User: Which surface of the target does this 63-residue minibinder cover? The target is a DUF2116 family Zn-ribbon domain-containing protein from Bacteroidota.

Target sequence: MAGNCLECGVELFGRKDKKYCSDHCRNTHHNRQNSYETNYIRKVNGILRKNRRILESIAPKGKGKTKKENLQKAGFDFAYYTNTYTTKENKTYYYCYDYAYLDIDKGWYAIVKKKEWVD

Starting binder: ESIIEIFSKIFDFLDKHKDKIIEEIEKRVKDPKEAQRLVNRVYDIYEKMEDILDELKEKLLKQ

The two are predicted to dock like this:
């Protein structure tokens, strides 16, 4: 017994490794899986774009400080960033594209835009 | 109300409703290919609107 079609659930007959009852169901299932992956990527990018926008709104000139509470109220999601940079003093900057946030203790965060060519 | 505050409110409004629209599409549209097409269009529209709004905000702040 090969099991059940991964898309429509009907009982399968034949080879043990058979996964779909038809080419239609196989194509539908693959389309559904591709849609989930694409949507997830788009969702994560949306979260990252929102995070960046929140940081920019607080530090429109590229430098600023805020309380964690203010980030939370704005809907900032601390679990999502693009990359990090840790200094020799063991301070970690979390980047949402070209804006970074850094825990500076006592419930405060520093916000810094990625370095520009400036003296 | 500052330009930054006005745009922040606009972005918050768009973000909230984007998630709701996508949720309703996924609940109501049975054909997974059509549902994906509609969801992609929502993301495309939202991303374009955000890009345009970001550009407008930046230009207004330079005034």
């Amino acid at each position: 017994m090969a099991g059940n079609c991964l898309e429509c659930g009907v009982e399968l007959f034949g080879r043990k490794d058979k996964k779909y009852c038809s080419d239609h169901c196989r194509n539908t299932h693959h389309n559904r899986q591709n849609s989930y992956e694409t949507n997830y990527i788009r969702k994560v990018n949306g979260i990252l774009r929102k995070n960046r926008r929140i940081l920019e709104s607080i530090a429109p000139k590229g430098k600023g400080k805020t309380k964690k509470e203010n980030l939370q109220k704005a809907g900032f999601d601390f679990a999502y960033y693009t990359n990090t940079y840790t200094t020799k003093e063991n301070k970690t900057y979390y980047y949402c594209y070209d804006y970074a946030y850094l825990d500076i203790d006592k419930g405060w965060y520093a916000i810094v835009k990625k370095k520009e060519w400036v003296d | 109300e500052s330009i930054i505050e006005i745009f922040s409110k606009i972005f918050d409004f768009l973000d909230k409703h984007k998630d709701k629209i996508i949720e309703e599409i996924e609940k109501r549209v049975k054909d997974p290919k059509e549902a994906q097409r509609l969801v992609n269009r929502v993301y495309d529209i939202y991303e374009k609107m955000e890009d345009i709004l970001d550009e407008l905000k930046e230009k207004l702040l330079k005034q």

Model: The binder's two helices cover a mostly helical, positively charged stretch of the target, from about Arg32 to Ser57. The first helix meets target Lys50 and Arg53, while the second runs past target Ser35, Asn39, Arg42 and Arg49. All structures and outcomes here are computed rather than measured, with each effect drawn from comparing predicted interfaces.

User: Against the start, is F11L/D44Y/D54S/K57R a gain, a loss or neutral for binding?

Model: A predicted loss, so the start remains the running best. Binder Phe11 rests against target Arg53, and binder Asp44 forms a salt bridge with target Arg42, while binder Asp54 and Lys57 make little contact. The variant has no reliable placement. Losing the ring or the bridge could matter, but neither substitution is isolated.

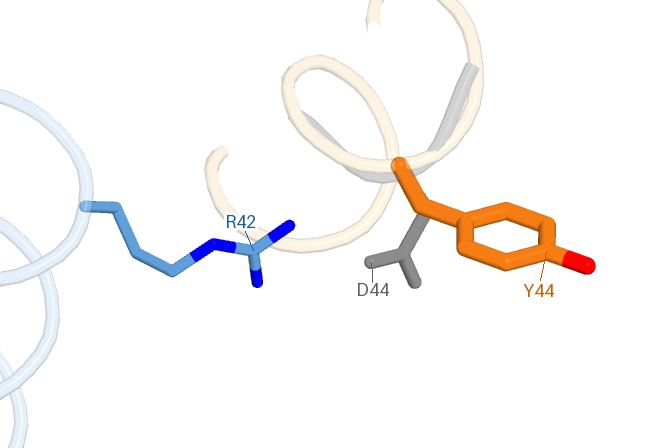
D44Y near target Arg42, with the variant laid onto the earlier pose, the old side chain gray, the new one orange and target residues blue. Dashes in these pictures mark polar contacts in a single prediction; the text counts only contacts that most of the models share.

User: Is V39N an upgrade?

Model: No, more of a predicted sidegrade, and it is not kept. Position 39 on the binder's second helix only grazes target Asn39, whether as valine or asparagine. The amide finds no partner, and binder Gln36 loses its hydrogen bond to target Ser35 at no evident cost.

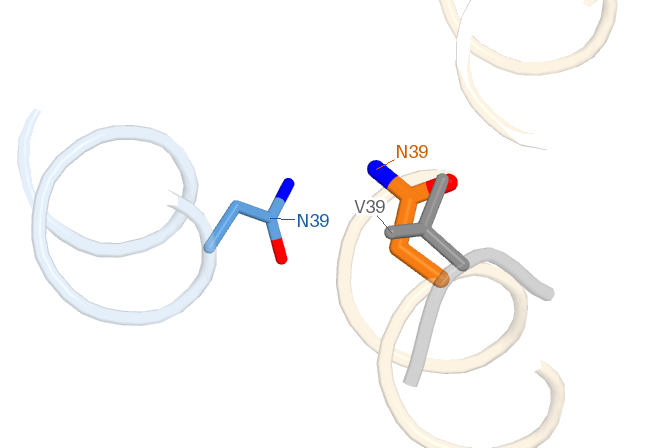
V39N beside target Asn39.

User: Predict the consequence of I4Y/D12L/K33H/Q36N for target engagement.

Model: Probably stronger engagement, and this becomes the running best. On the first helix, binder Ile4 only brushes target Ser57, whereas tyrosine lies against target Glu56 and Pro60. Binder Leu12, like the aspartate before it, just skims target Ala74.

On the second helix, histidine replaces a scarcely engaged lysine, leaning on target Arg32 and Tyr36 and hydrogen bonding to the latter. Binder Asn36 keeps the glutamine's hydrogen bonds to target Ser35 and Asn39 and adds contact with target Tyr36. Both ends of the interface seem better filled, though no single substitution can take the credit.

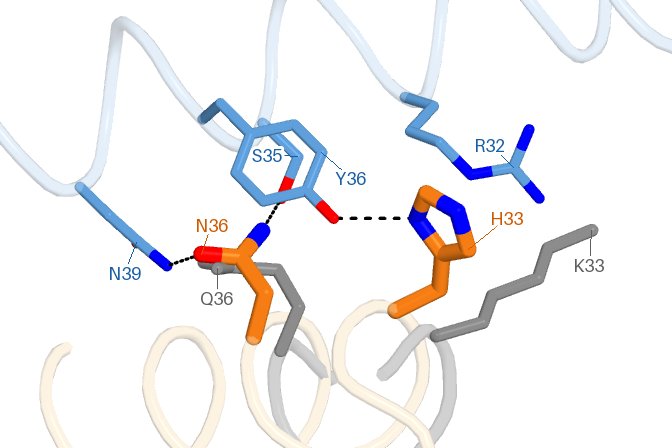
Q36N and K33H with target Arg32, Ser35, Tyr36 and Asn39, the old binder laid onto the new pose.

User: Does Y4F/D15E/N36Q/E50S leave binding unchanged?

Model: No, predicted binding goes down, and the variant is dropped. It removes binder Tyr4's hydroxyl, lengthens binder Asn36 and the acid paired with target Lys50, and gives up binder Glu50's salt bridges to target Arg49 and Arg53. Those bridges are a plausible cause, but the new pose is too uncertain to tell.

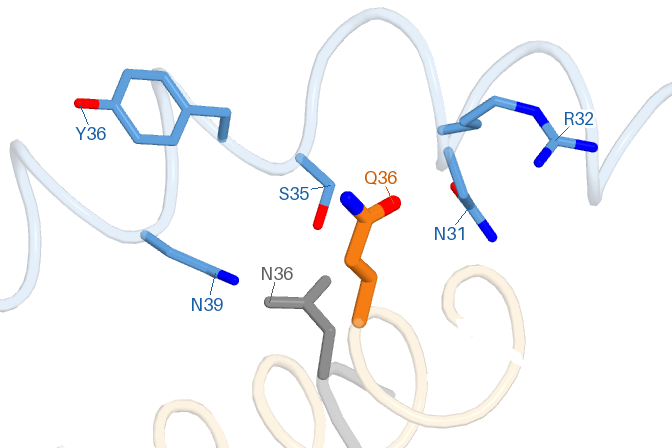
N36Q among target Arg32, Ser35, Tyr36 and Asn39.

User: Label the E47Q variant as gain, loss or neutral.

Model: A loss in predicted binding. Binder Glu47, midway along the second helix, forms a salt bridge with target Arg42, and glutamine offers only a hydrogen bond. Since the two side chains are nearly the same shape, the negative charge appears to be what counts. Glutamate stays.

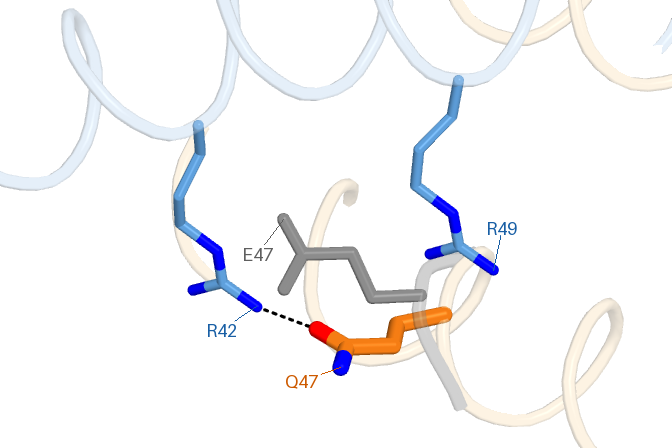
E47Q with target Arg42 and Arg49.

User: Is K18R/N40D/Y43H/D44E an upgrade?

Model: No, a large predicted downgrade, so it is set aside. In the running best, binder Asn40 touches target Asn39, binder Tyr43 lies across target Asn39, Arg42 and Lys43, and binder Asp44 pairs with that arginine. Binder Lys18 is peripheral. The variant cannot be placed with confidence, perhaps because so many neighboring contacts change at once.

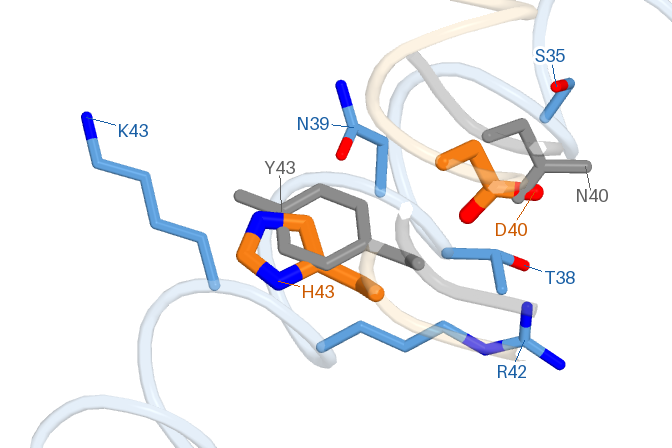
N40D and Y43H near target Asn39, Arg42 and Lys43.

User: What should H33W do to target engagement?

Model: Probably nothing, so histidine stays. Tryptophan still leans on target Arg32 and Tyr36 and also reaches target Gln33, while a backbone hydrogen bond to target Tyr36 replaces the side-chain one. This end of the second helix seems to have room for a larger ring without rewarding it.

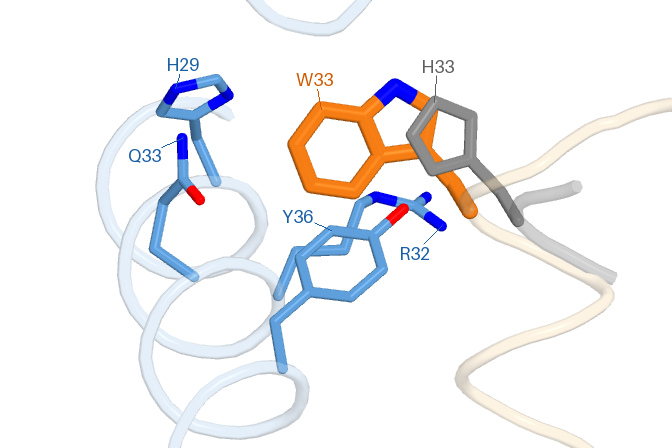
H33W with target Arg32, Gln33 and Tyr36.

User: Does E47K leave binding unchanged?

Model: No, binding is expected to go down, and it is not kept. Lysine puts a positive charge where binder Glu47 pairs with target Arg42, and no dependable pose emerges. Repulsion may contribute, but glutamine also falls short, so the missing acid is the explanation that fits both.

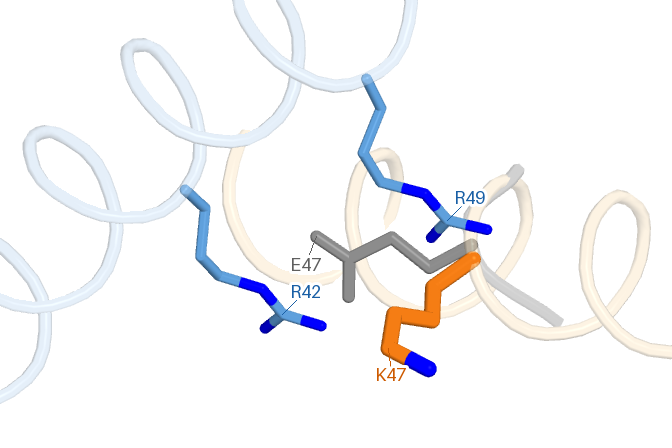
E47K near target Arg42 and Arg49.

User: Is Y43D a gain, a loss or neutral?

Model: A large predicted loss, and tyrosine stays. Binder Tyr43 spreads its ring over target Asn39, Arg42 and Lys43, while the aspartate variant has no trustworthy placement. An acid might seem suited to those basic neighbors, but arginine and lysine also have long hydrocarbon stems. Covering them probably matters more here than matching their charge.

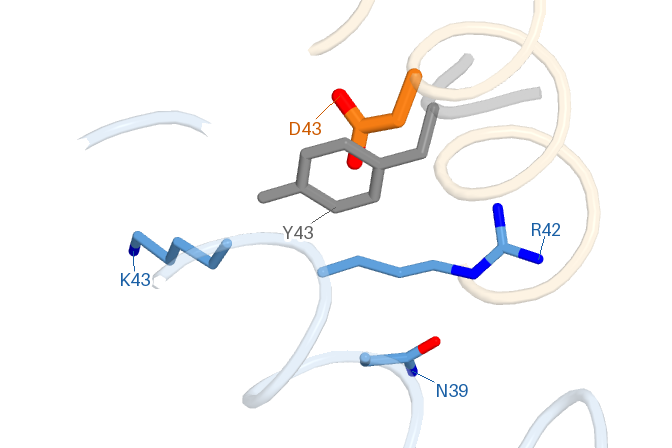
Y43D near target Asn39, Arg42 and Lys43.

User: Is Y4K/S8Y/F11E/N36Y an upgrade?

Model: No, a predicted downgrade, and none of it carries forward. Charged side chains replace the binder rings that meet target Glu56, Pro60 and Arg53. Bulky tyrosines replace binder Ser8, which is hardly engaged, and binder Asn36, which hydrogen bonds to target Ser35 and Asn39. The pose becomes uncertain, leaving the cause unresolved.

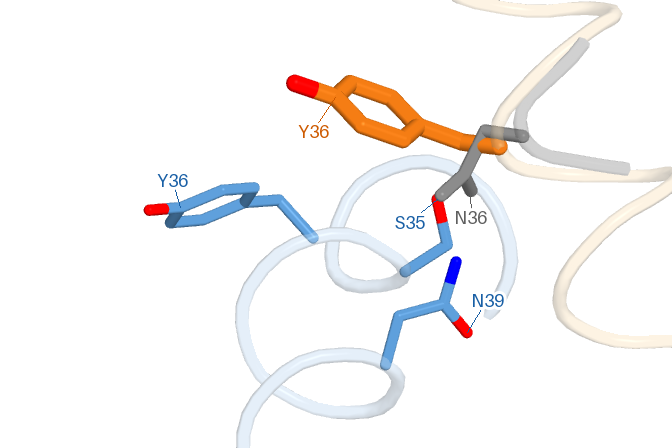
N36Y near target Ser35, Tyr36 and Asn39.

User: Predict the consequence of S8L for target engagement.

Model: Probably much stronger engagement, making this the running best. Binder Ser8, on the first helix, only skims target Ser57, whereas leucine settles against target Arg53. Binder Leu12 now meets target Lys50 and Ile54, and binder Tyr4 hydrogen bonds to target Arg53, although it leaves target Pro60 and binder Phe11 loses its contact with the arginine. Leucine seems to fill a gap and seat the helix more snugly.

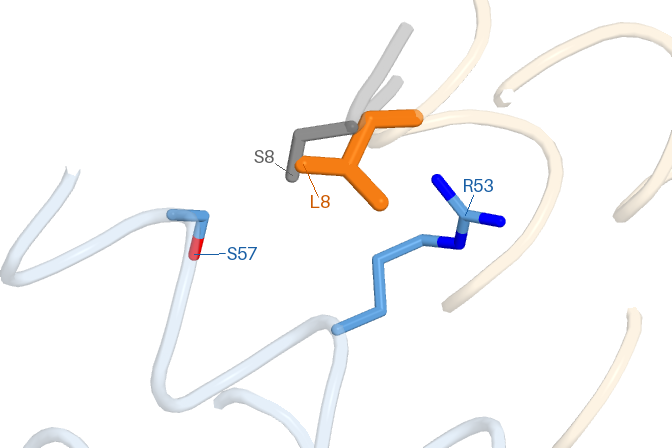
S8L with target Arg53 and Ser57.

User: Does H17I leave binding unchanged?

Model: No, predicted binding goes up, and this is the new running best. Neither side chain at this first-helix position makes lasting contact with the target. Elsewhere, binder Tyr4 trades its bond to target Arg53 for contact with target Glu56 and Pro60, and binder Leu8 takes over from Leu12 against target Ile54. The effect may come through the binder's own fold, as direct contacts do not explain it.

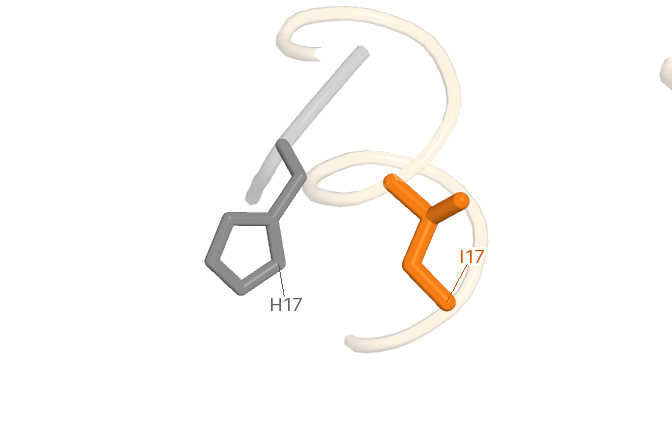
H17I, with the old binder laid onto the new pose and no target residue close enough to draw.

User: Label D31S/P32K/R41I/D44S as gain, loss or neutral.

Model: Neutral for predicted binding, so it is not adopted. Binder positions 31, 32 and 41 have little or no target contact before or after. Serine turns binder Asp44's salt bridge with target Arg42 into a hydrogen bond, and binder Asn36 loses hydrogen bonds to target Ser35 and Asn39. The charge at binder position 44 looks dispensable in this combination, perhaps because binder Glu47 still serves that arginine.

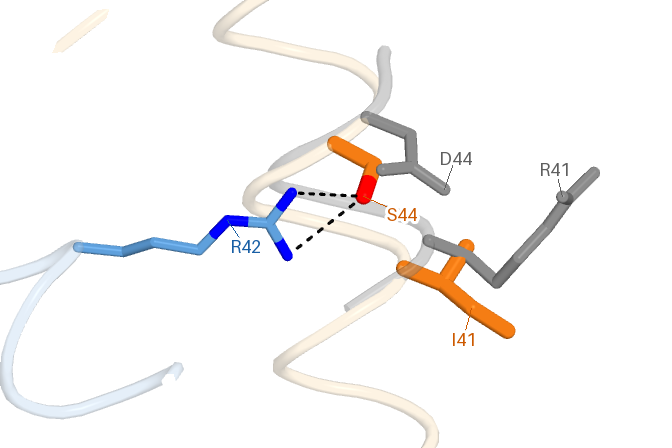
D44S and R41I with target Arg42.

User: Is Y4P an upgrade?

Model: No, a predicted downgrade, so tyrosine stays. Binder Tyr4 reaches target Glu56 and Pro60, while proline merely brushes target Ser57. The compact side chain probably cannot span the distance, and it may also disturb the start of the helix.

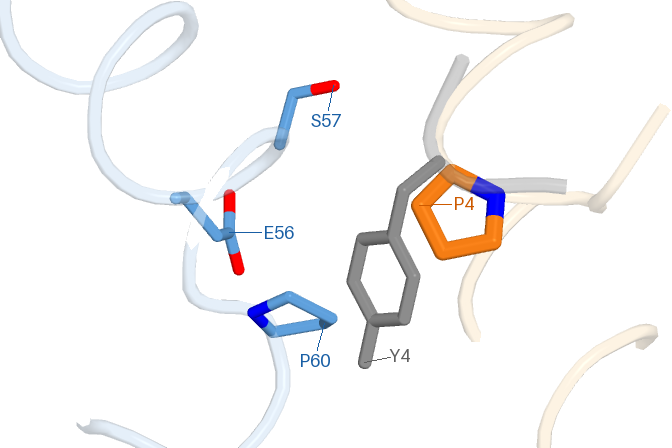
Y4P with target Glu56, Ser57 and Pro60.

User: What should V39I do to target engagement?

Model: Probably no change, and valine stays. Isoleucine only grazes target Asn39, just as valine and asparagine do. This binder position seems to lie at the rim, where modest changes in size or polarity matter little.

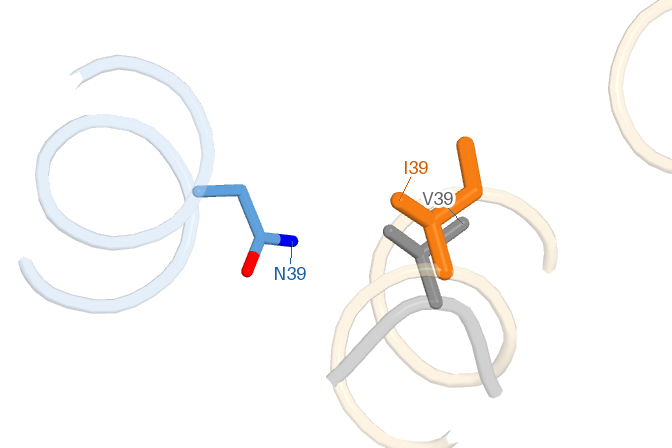
V39I beside target Asn39.

User: Does Y4N/F11L/H33N/Y43F leave binding unchanged?

Model: No, modelled binding goes down, and the running best stands. Binder Asn4 loses the tyrosine's close fit against target Glu56 and Pro60, and binder Asn33 touches target Arg32 without the histidine's hydrogen bond. Binder Leu11 still meets target Arg53, and binder Phe43 still covers target Arg42 and Lys43. The shortened side chain at position 4 is a reasonable suspect given the proline result, but binder Asn36 also loses hydrogen bonds, so the cause is not isolated.

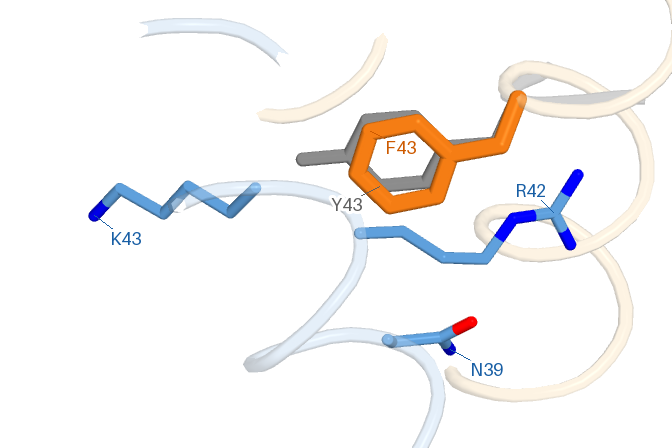
Y43F with target Asn39, Arg42 and Lys43.

User: Which design is best overall?

Model: The one carrying I4Y/S8L/D12L/H17I/K33H/Q36N, which is predicted to bind far better than the start and has a confidently modelled interface.

Final binder: ESIYEIFLKIFLFLDKIKDKIIEEIEKRVKDPHEANRLVNRVYDIYEKMEDILDELKEKLLKQ

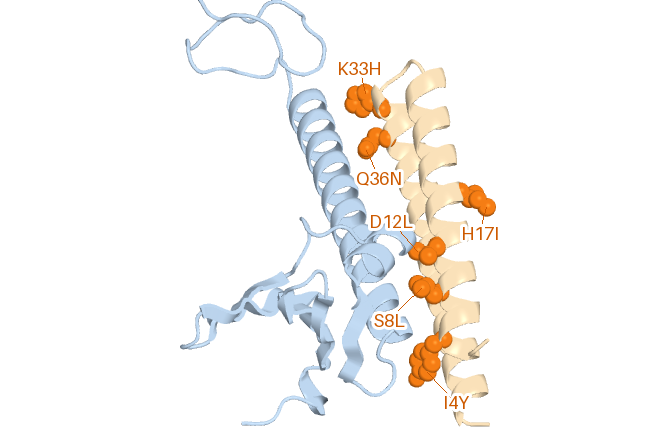
The final complex, with the target pale blue, the binder pale orange and side chains that differ from the start as orange spheres.

User: What does this target want from a binder?

Model: The predictions favor nonpolar cover on its long side chains, together with acids at their charged tips. On the binder's first helix, that means a large ring at position 4 for target Glu56 and Pro60, and leucine at 8 for target Arg53, Ile54 and Ser57. Binder Phe11 and Leu12 extend the cover toward target Lys50, which pairs with binder Asp15. Isoleucine is favored at binder position 17, apparently indirectly.

On the second helix, the clearest preferences are an aromatic ring at 43 over target Arg42 and Lys43, and glutamate at 47 for target Arg42. Binder Glu50, Asp51 and Asp54 pair with target Arg49, and Glu50 and Asp54 also with Arg53. Binder Asn36 and Asn40 hydrogen bond to target Ser35 and Asn39. None of these acids or amides is varied alone, so their worth is less certain. Binder position 33 accepts histidine or tryptophan, and 39 tolerates modest changes.

The predictions argue against shrinking the binder's side chain at 4, leaving serine at 8, neutralizing or reversing the charge at 47, and trading the ring at 43 for an acid, even beside positive charges.